Side-chain chemistry of a minibinder against a Micrococcales HIT protein

The site studied on this histidine triad (HIT) family protein from Micrococcales posed a mixed chemical problem. Acidic loops, exposed backbone, histidines and nonpolar side chains lay close together, so a binder had to cover greasy surface without leaving the neighbouring polar groups unpaired. All structures and binding outcomes described here were computed, not measured.

Target sequence: MSPSAPPACSFCDISNHRGEASVAVSDELTVAFMDAYPVAPGHVLIVPRRHVPSLDDLSPVEGAALWRMTRLIARRVKAKHAPAVNLHLSDGAEAEQDVSHVHMHVVPRQGDDAVVIELPGTRVSRDELDRVAASLAED

Starting binder, 67 residues: GPNRPPTEEEVKRLNRKAKETIVELGISRSSFRGKRSVEFFVEFLGQLYRFLLVKHQGLYRLEYEIA

This is the structural model for those sequences.
């Protein structure tokens, strides 16, 4: 089956001024805009302008630009709107990435707010942790 | 009365209680079993609240209504 043009991507549309969004900051490689369905007031999304579906496809230059914009937005949110932020990025459908275009969430946090980021985990033995860490150290 | 909406300060305390209840009940990612939300109940200041823990873009938020 021959490849077809990729489906329309709302983040691409926003990045190229074809979509409606409240853009906060942009530069040559990234755009930061307000999430229309926020988990907390002031929830920001930051995306590369290029259609990058996953972290595997994100170039080192784009990664640096994404992180630089993330730091800027987090600083401004903490200066103006909330005492803290969470940074969240899902890479892959199993992590609930629902738009196939890399996006970093900057989520403003207040004490006792309605946001839940972490769910309870289970302690794992040191032997198992060492085994997994050794596995990750190999290509 | 028992059905009045919580004040802003009461909402903060209610959210805190709800987060503690998630831990007590052992709610985890597997509790969703493919659904977008998990339901649980919290009694607070003599009122029963129905909570949903809702998945949204890989994040979670609390929603409630008076039961």
């Amino acid at each position: 089956m021959s490849p077809s043009a990729p489906p329309a991507c709302s983040f691409c549309d926003i990045s190229n001024h074809r979509g409606e969004a409240s853009v906060a900051v942009s530069d040559e490689l990234t755009v930061a805009f307000m999430d229309a369905y926020p988990v907390a007031p002031g929830h920001v999304l930051i995306v590369p302008r290029r259609h990058v579906p996953s972290l595997d496809d994100l170039s080192p230059v784009e990664g640096a630009a994404l992180w630089r914009m993330t730091r800027l937005i987090a600083r401004r949110v903490k200066a103006k709107h909330a005492p803290a932020v969470n940074l969240h990025l899902s890479d892959g459908a199993e992590a609930e990435q629902d738009v196939s275009h890399v996006h970093m969430h900057v989520v403003p946090r207040q004490g006792d707010d309605a946001v839940v980021i972490e769910l309870p985990g289970t302690r794992v033995s040191r032997d198992e942790l060492d085994r997994v860490a050794a596995s990750l150290a190999e290509d | 009365g028992p059905n009045r909406p919580p004040t802003e300060e009461e909402v903060k305390r209610l959210n805190r209680k709800a987060k503690e209840t998630i831990v007590e009940l052992g709610i985890s990612r597997s509790s969703f079993r493919g659904k977008r939300s998990v339901e649980f109940f919290v009694e607070f200041l003599g009122q029963l609240y129905r909570f949903l823990l809702v998945k949204h873009q890989g994040l979670y938020r609390l929603e409630y209504e008076i039961a």

The binder's first helix lay against target D112 to V116, its third strand paired with the backbone of target A114 and V116, and the turn before that strand approached target H88 and H105. Each variant was made from the best design so far, called the template, and compared with it. Residues belong to the binder unless marked as the target's.

In N15→H/L59→N/L62→A, the original N15 had hydrogen-bonded to the backbone of target D112, L59 had sat among target V39, H88, H105 and I117, and L62 had covered target A114 and V116. The variant showed a large loss in predicted affinity. It could not be placed reliably, so removal of nonpolar surface was only a possible cause.

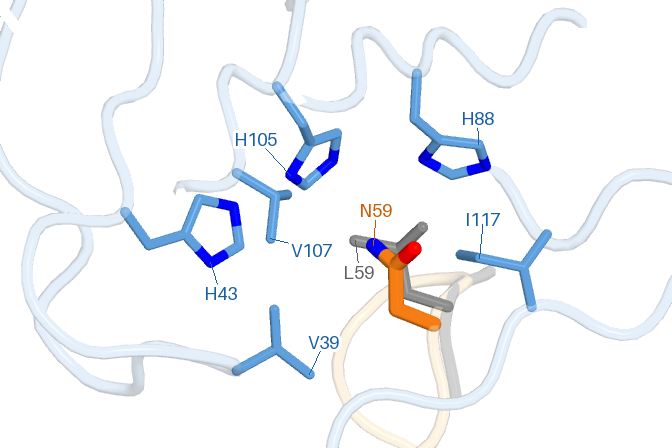
L59→N is shown with the old side chain gray, the new one orange, and target residues including V39, H88, H105 and I117 blue. The close-ups each come from a single predicted structure, whose polar contacts are dashed; the discussion ignores those that don't recur across predictions.

N15→D changed only the helix asparagine that bonded to target D112 and touched target D113 and A114. This lowered predicted affinity. No dependable binding geometry emerged, but a carboxylate cannot donate the amide's hydrogen bond and would probably be repelled by the target's aspartates.

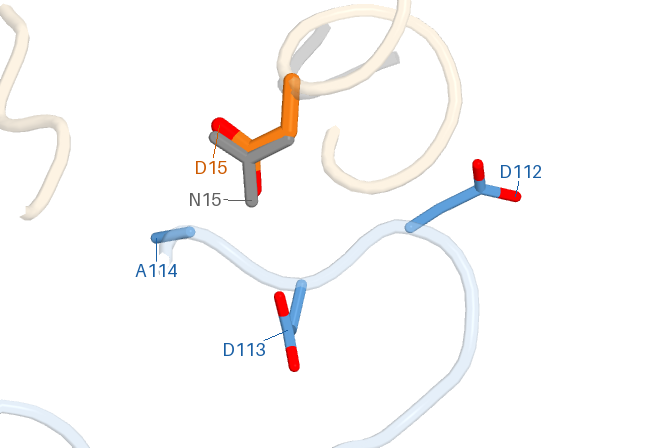
N15→D is shown with target D112, D113 and A114.

L59→M replaced the third-strand leucine in the pocket formed by target V39, H88, H105 and I117. Predicted affinity was higher, and the variant became the template. Methionine kept those contacts and also reached target V107, although G58 lost its backbone hydrogen bond to target H88. The longer, unbranched chain probably filled the pocket more completely.

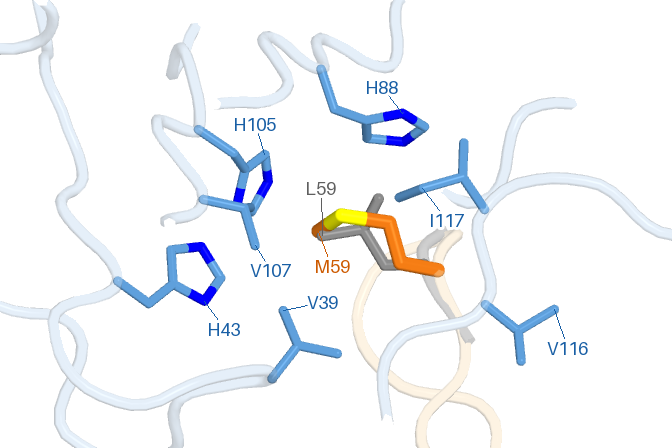
L59→M is shown with target V39, H88, H105, V107 and I117.

R29→K altered a loop arginine that formed a salt bridge with target E96. Computed affinity was about level, and the template was kept. Lysine lost the bridge and only grazed target L119, suggesting that this charge pair contributed little.

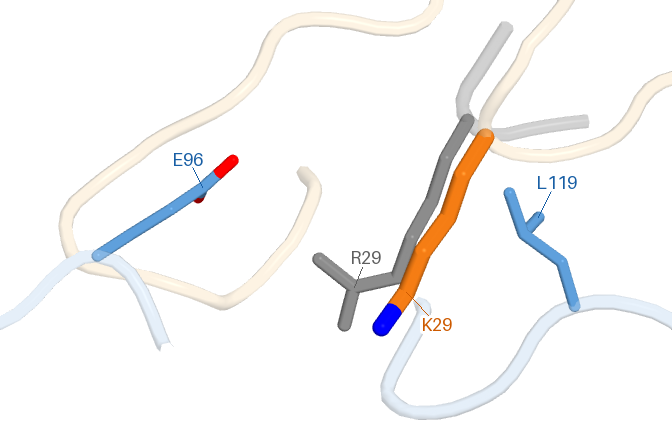
R29→K is shown with target E96 and L119.

R16→Q/R29→I/L62→M replaced the arginines paired with target D112 and E96, respectively, and the leucine on target A114 and V116. The binder lost predicted affinity relative to the template. Both salt bridges disappeared, while M62 preserved leucine's contacts. Since the R29 bridge had seemed dispensable, the loss at position 16 was a plausible cause, though it was not isolated.

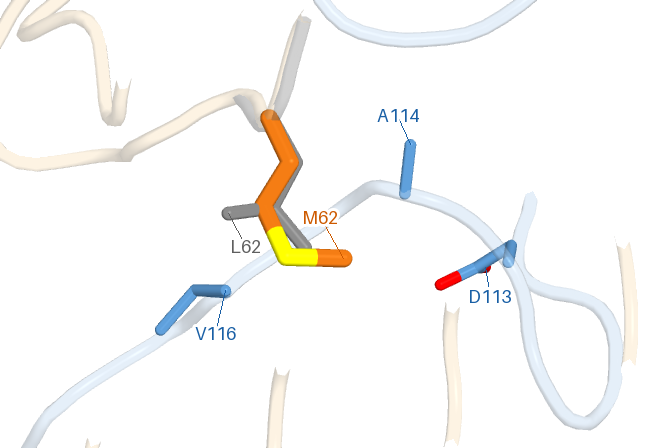
L62→M is shown with target D113, A114 and V116.

R16→Y/L53→Y/H56→W put large aromatics where R16 had paired with target D112, L53 had touched target V116, and H56 had met target Y37 and V39. These mutations lowered predicted affinity sharply. Y53 gained a hydrogen bond to target E118, but Y16 lost the salt bridge and W56 lost histidine's bond to the backbone of target Y37. Y60 also left target L119, so the added bulk may have shifted the interface.

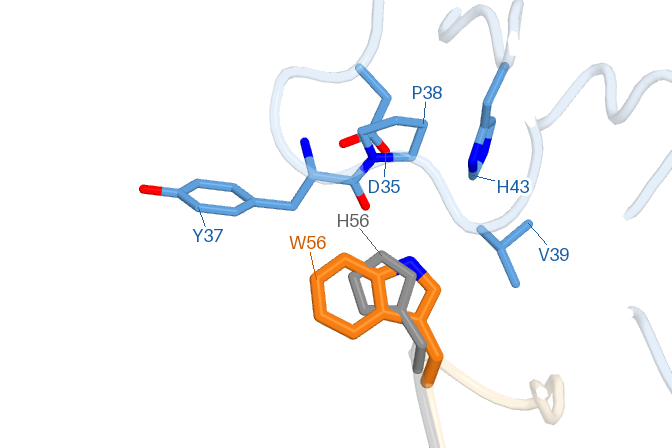
H56→W is shown with target D35, Y37, P38 and V39.

N15→K placed a positive charge where asparagine had bonded to the backbone of target D112. Modelled affinity was lower. Lysine still touched target D113 and A114 but lacked the hydrogen bond. With either charge now disfavored, the position appeared to depend on the fit of a short, neutral amide.

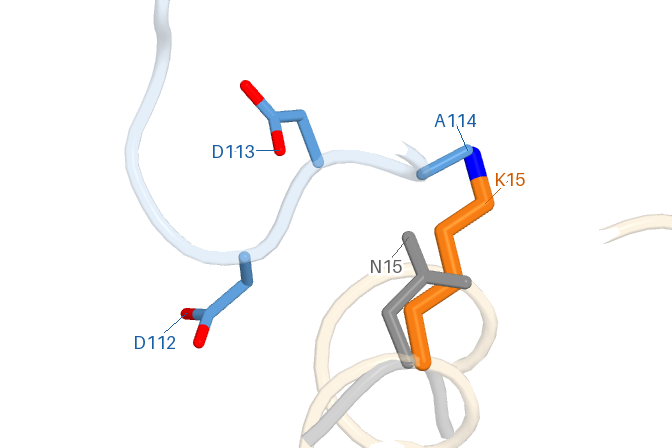
N15→K is shown with target D112, D113 and A114.

K19→V/M59→L/L62→H changed the pocket methionine, the leucine on target A114 and V116, and a helix lysine that formed a salt bridge with target D113 and bonded to the backbone of target D113 and V115. Computed affinity dropped steeply. The binding geometry was uncertain, but valine could not supply lysine's polar bonds, and leucine at 59 reversed an earlier gain.

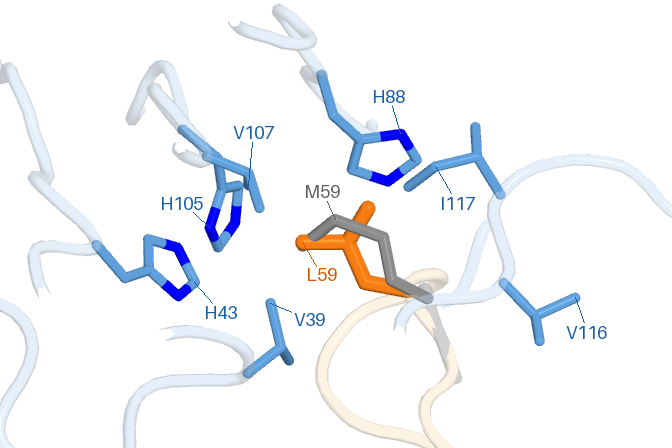
M59→L is shown with target V39, H88, H105, V107 and I117.

In N15→F/V23→E/M59→L, N15 had bonded to target D112, V23 on the same helix had brushed target P120, and M59 had reached target V107. The variant showed a loss in predicted affinity. F15 lay on the acidic loop without the hydrogen bond, E23 found no lasting partner, and L59 missed target V107 and I117. The changes at 15 and 59 could each have contributed.

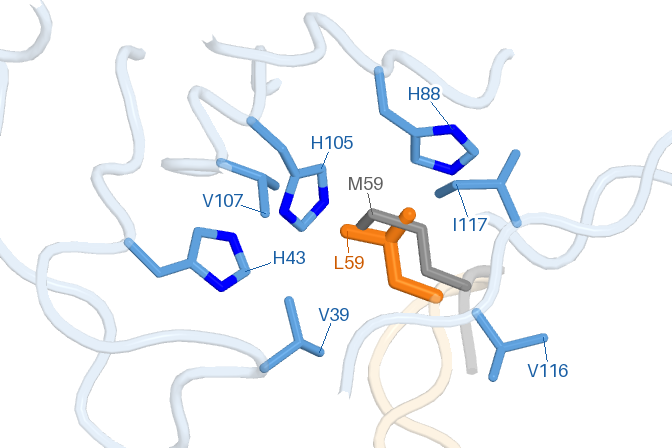
M59→L is shown among target V39, H88, H105, V107 and I117.

K19→M/V23→I/H56→D replaced the lysine bonded to target D113 and V115, the valine near target P120, and the second-strand histidine bonded to target Y37. The combination reduced predicted affinity. I23 settled against target P120, but M19 retained only target V116 and D56 only target V39. The added packing apparently did not repay the lost polar bonds.

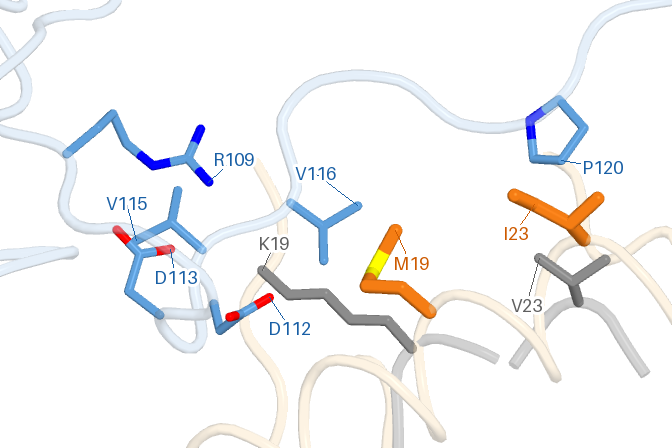
K19→M and V23→I are shown with target R109, D113, V115, V116 and P120.

H56→A removed the ring that rested on target Y37 and V39 and bonded to the former's backbone. Predicted affinity was about the same, and the template stayed. Alanine scarcely reached target V39, and Q57 lost a hydrogen bond to target H105. The histidine thus seemed dispensable, which pointed to M19 or the charge of D56 in the preceding variant.

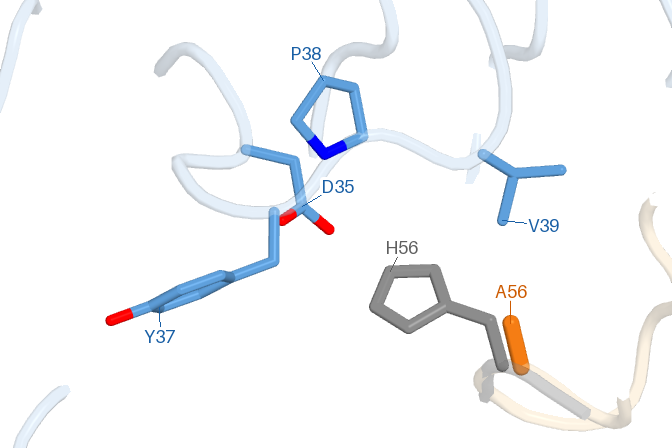
H56→A is shown with target D35, Y37, P38 and V39.

K19→A/I27→L/L53→T altered the lysine paired with target D113, a loop isoleucine skimming target L119 and P120, and the second-strand leucine on target V116. Computed affinity fell far below the template's. No reliable complex was obtained. K19 and L53 had both touched target V116, so shortening them together may have left that segment unsupported.

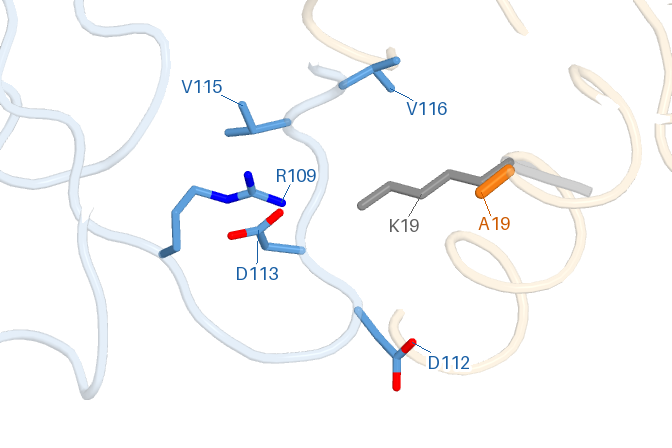
K19→A is shown with target R109, D113, V115 and V116.

In N15→W/L53→Q/Q57→N, N15 had bonded to target D112, L53 had covered target V116, and Q57 in the turn had hydrogen-bonded to target D35 and H105. The binder showed a loss in modelled affinity. W15 and N57 stayed in contact without those hydrogen bonds, and Q53 hardly met target V116. Any of these changes could have been responsible.

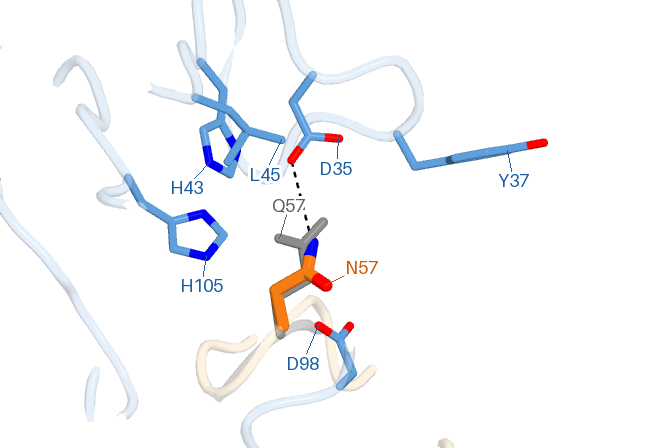
Q57→N is shown with target D35, Y37, D98 and H105.

Q57→G/M59→A/R61→A truncated the glutamine bonded to target D35 and H105, the pocket methionine, and a third-strand arginine lying on target V39. This lowered predicted affinity. The replacements made only glancing contacts, probably leaving the pocket and its rim underfilled.

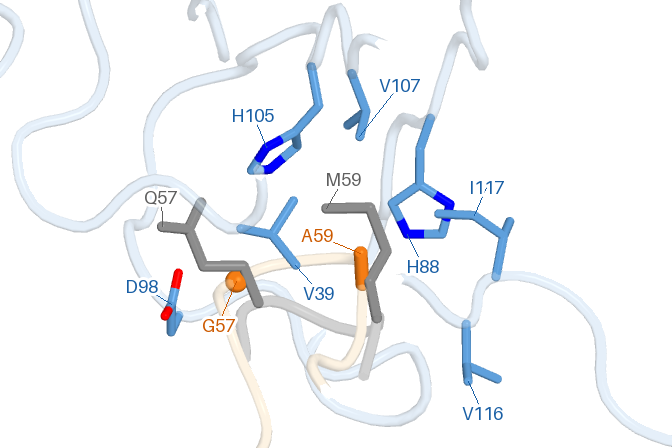
M59→A and Q57→G are shown with target V39, H88, H105, V107 and I117.

R16→K/Q57→G/M59→L changed the residues that engaged target D112, target D35 and H105, and the pocket, respectively. Predicted affinity was lower. K16 touched target D112 without a salt bridge, G57 made only a backbone hydrogen bond to target H88, and L59 fell short of target V107. The return to leucine may alone have accounted for the decline.

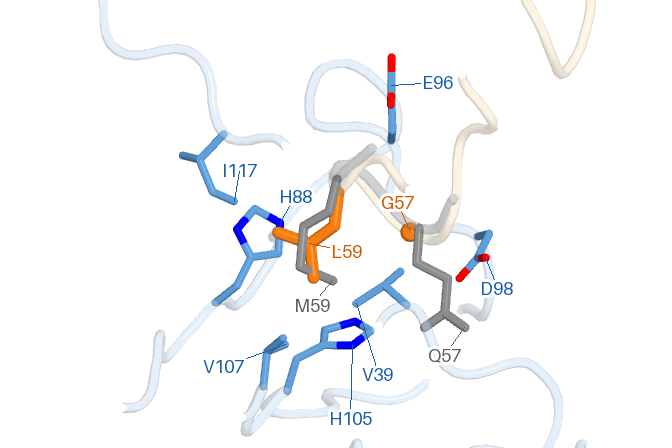
M59→L and Q57→G are shown with target V39, H88, H105, V107 and I117.

In I27→L/F51→I/R61→L, I27 had skimmed target L119 and P120, F51 in the second strand had made no persistent target contact, and R61 had lain on target V39. Computed affinity rose, and all three mutations entered the template. L61 covered target V115 as well as target V39, and I22 gained contact with target P120, while L27 and I51 remained marginal to the interface. A better nonpolar fit at 61 was plausible, but the mutations were not tested separately.

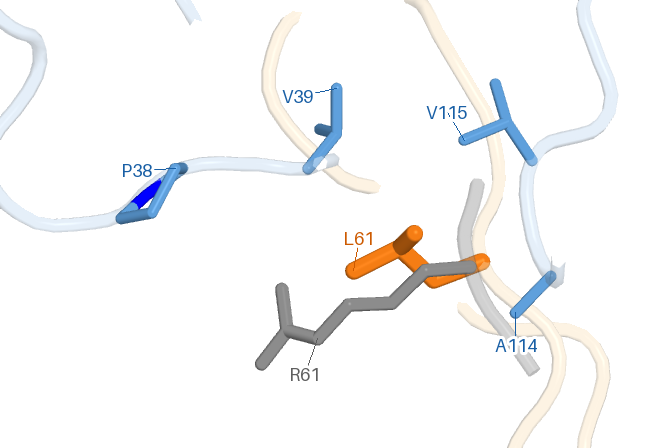
R61→L is shown with target P38, V39, A114 and V115.

H56→I/L61→I/L62→F replaced the histidine bonded to target Y37, the leucine on target V39 and V115, and the leucine on target A114 and V116. The variant showed a large loss in predicted affinity. I56 and I61 each kept only target V39, whereas F62 preserved the earlier contacts. L53 also left target V116, and Q57 lost its bond to target H105, suggesting that altered branching and bulk disturbed how the strands were seated.

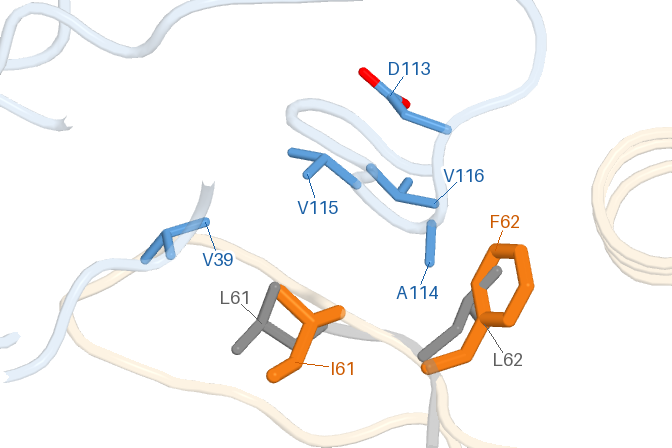
L62→F and L61→I are shown with target V39, A114, V115 and V116.

The best design overall carried I27→L/F51→I/L59→M/R61→L. Its predicted binding was far better than that of the starting binder, and its interface was modelled with confidence.

Final sequence: GPNRPPTEEEVKRLNRKAKETIVELGLSRSSFRGKRSVEFFVEFLGQLYRILLVKHQGMYLLEYEIA

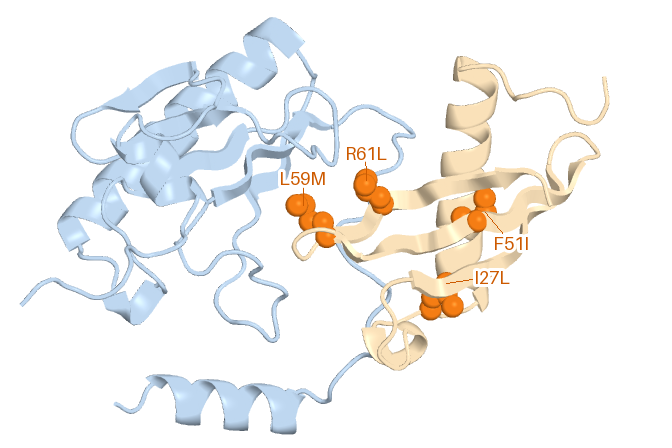
The final complex is shown with the target pale blue, the binder pale orange, and side chains that differ from the start as orange spheres.

Overall, the predictions favored a binder strand paired through the backbone of Y60 and L62 with target V116 and A114, and carrying well-fitted nonpolar side chains. The clearest preference was for methionine at 59, long enough to reach target V107. Leucines at 53, 61 and 62 suited the target's valines, although that evidence came from combined mutations. Around this core, the predictions favored a neutral amide at 15 for the backbone of target D112 and, less directly, R16 and K19 for target D112 and D113, and Q57 for target D35 and H105. Position 29 tolerated lysine, and position 56 tolerated alanine. The changes to avoid were charged or bulky residues at 15, shorter side chains at 59, and combinations that removed the helix's polar bonds or added large aromatics to the strands.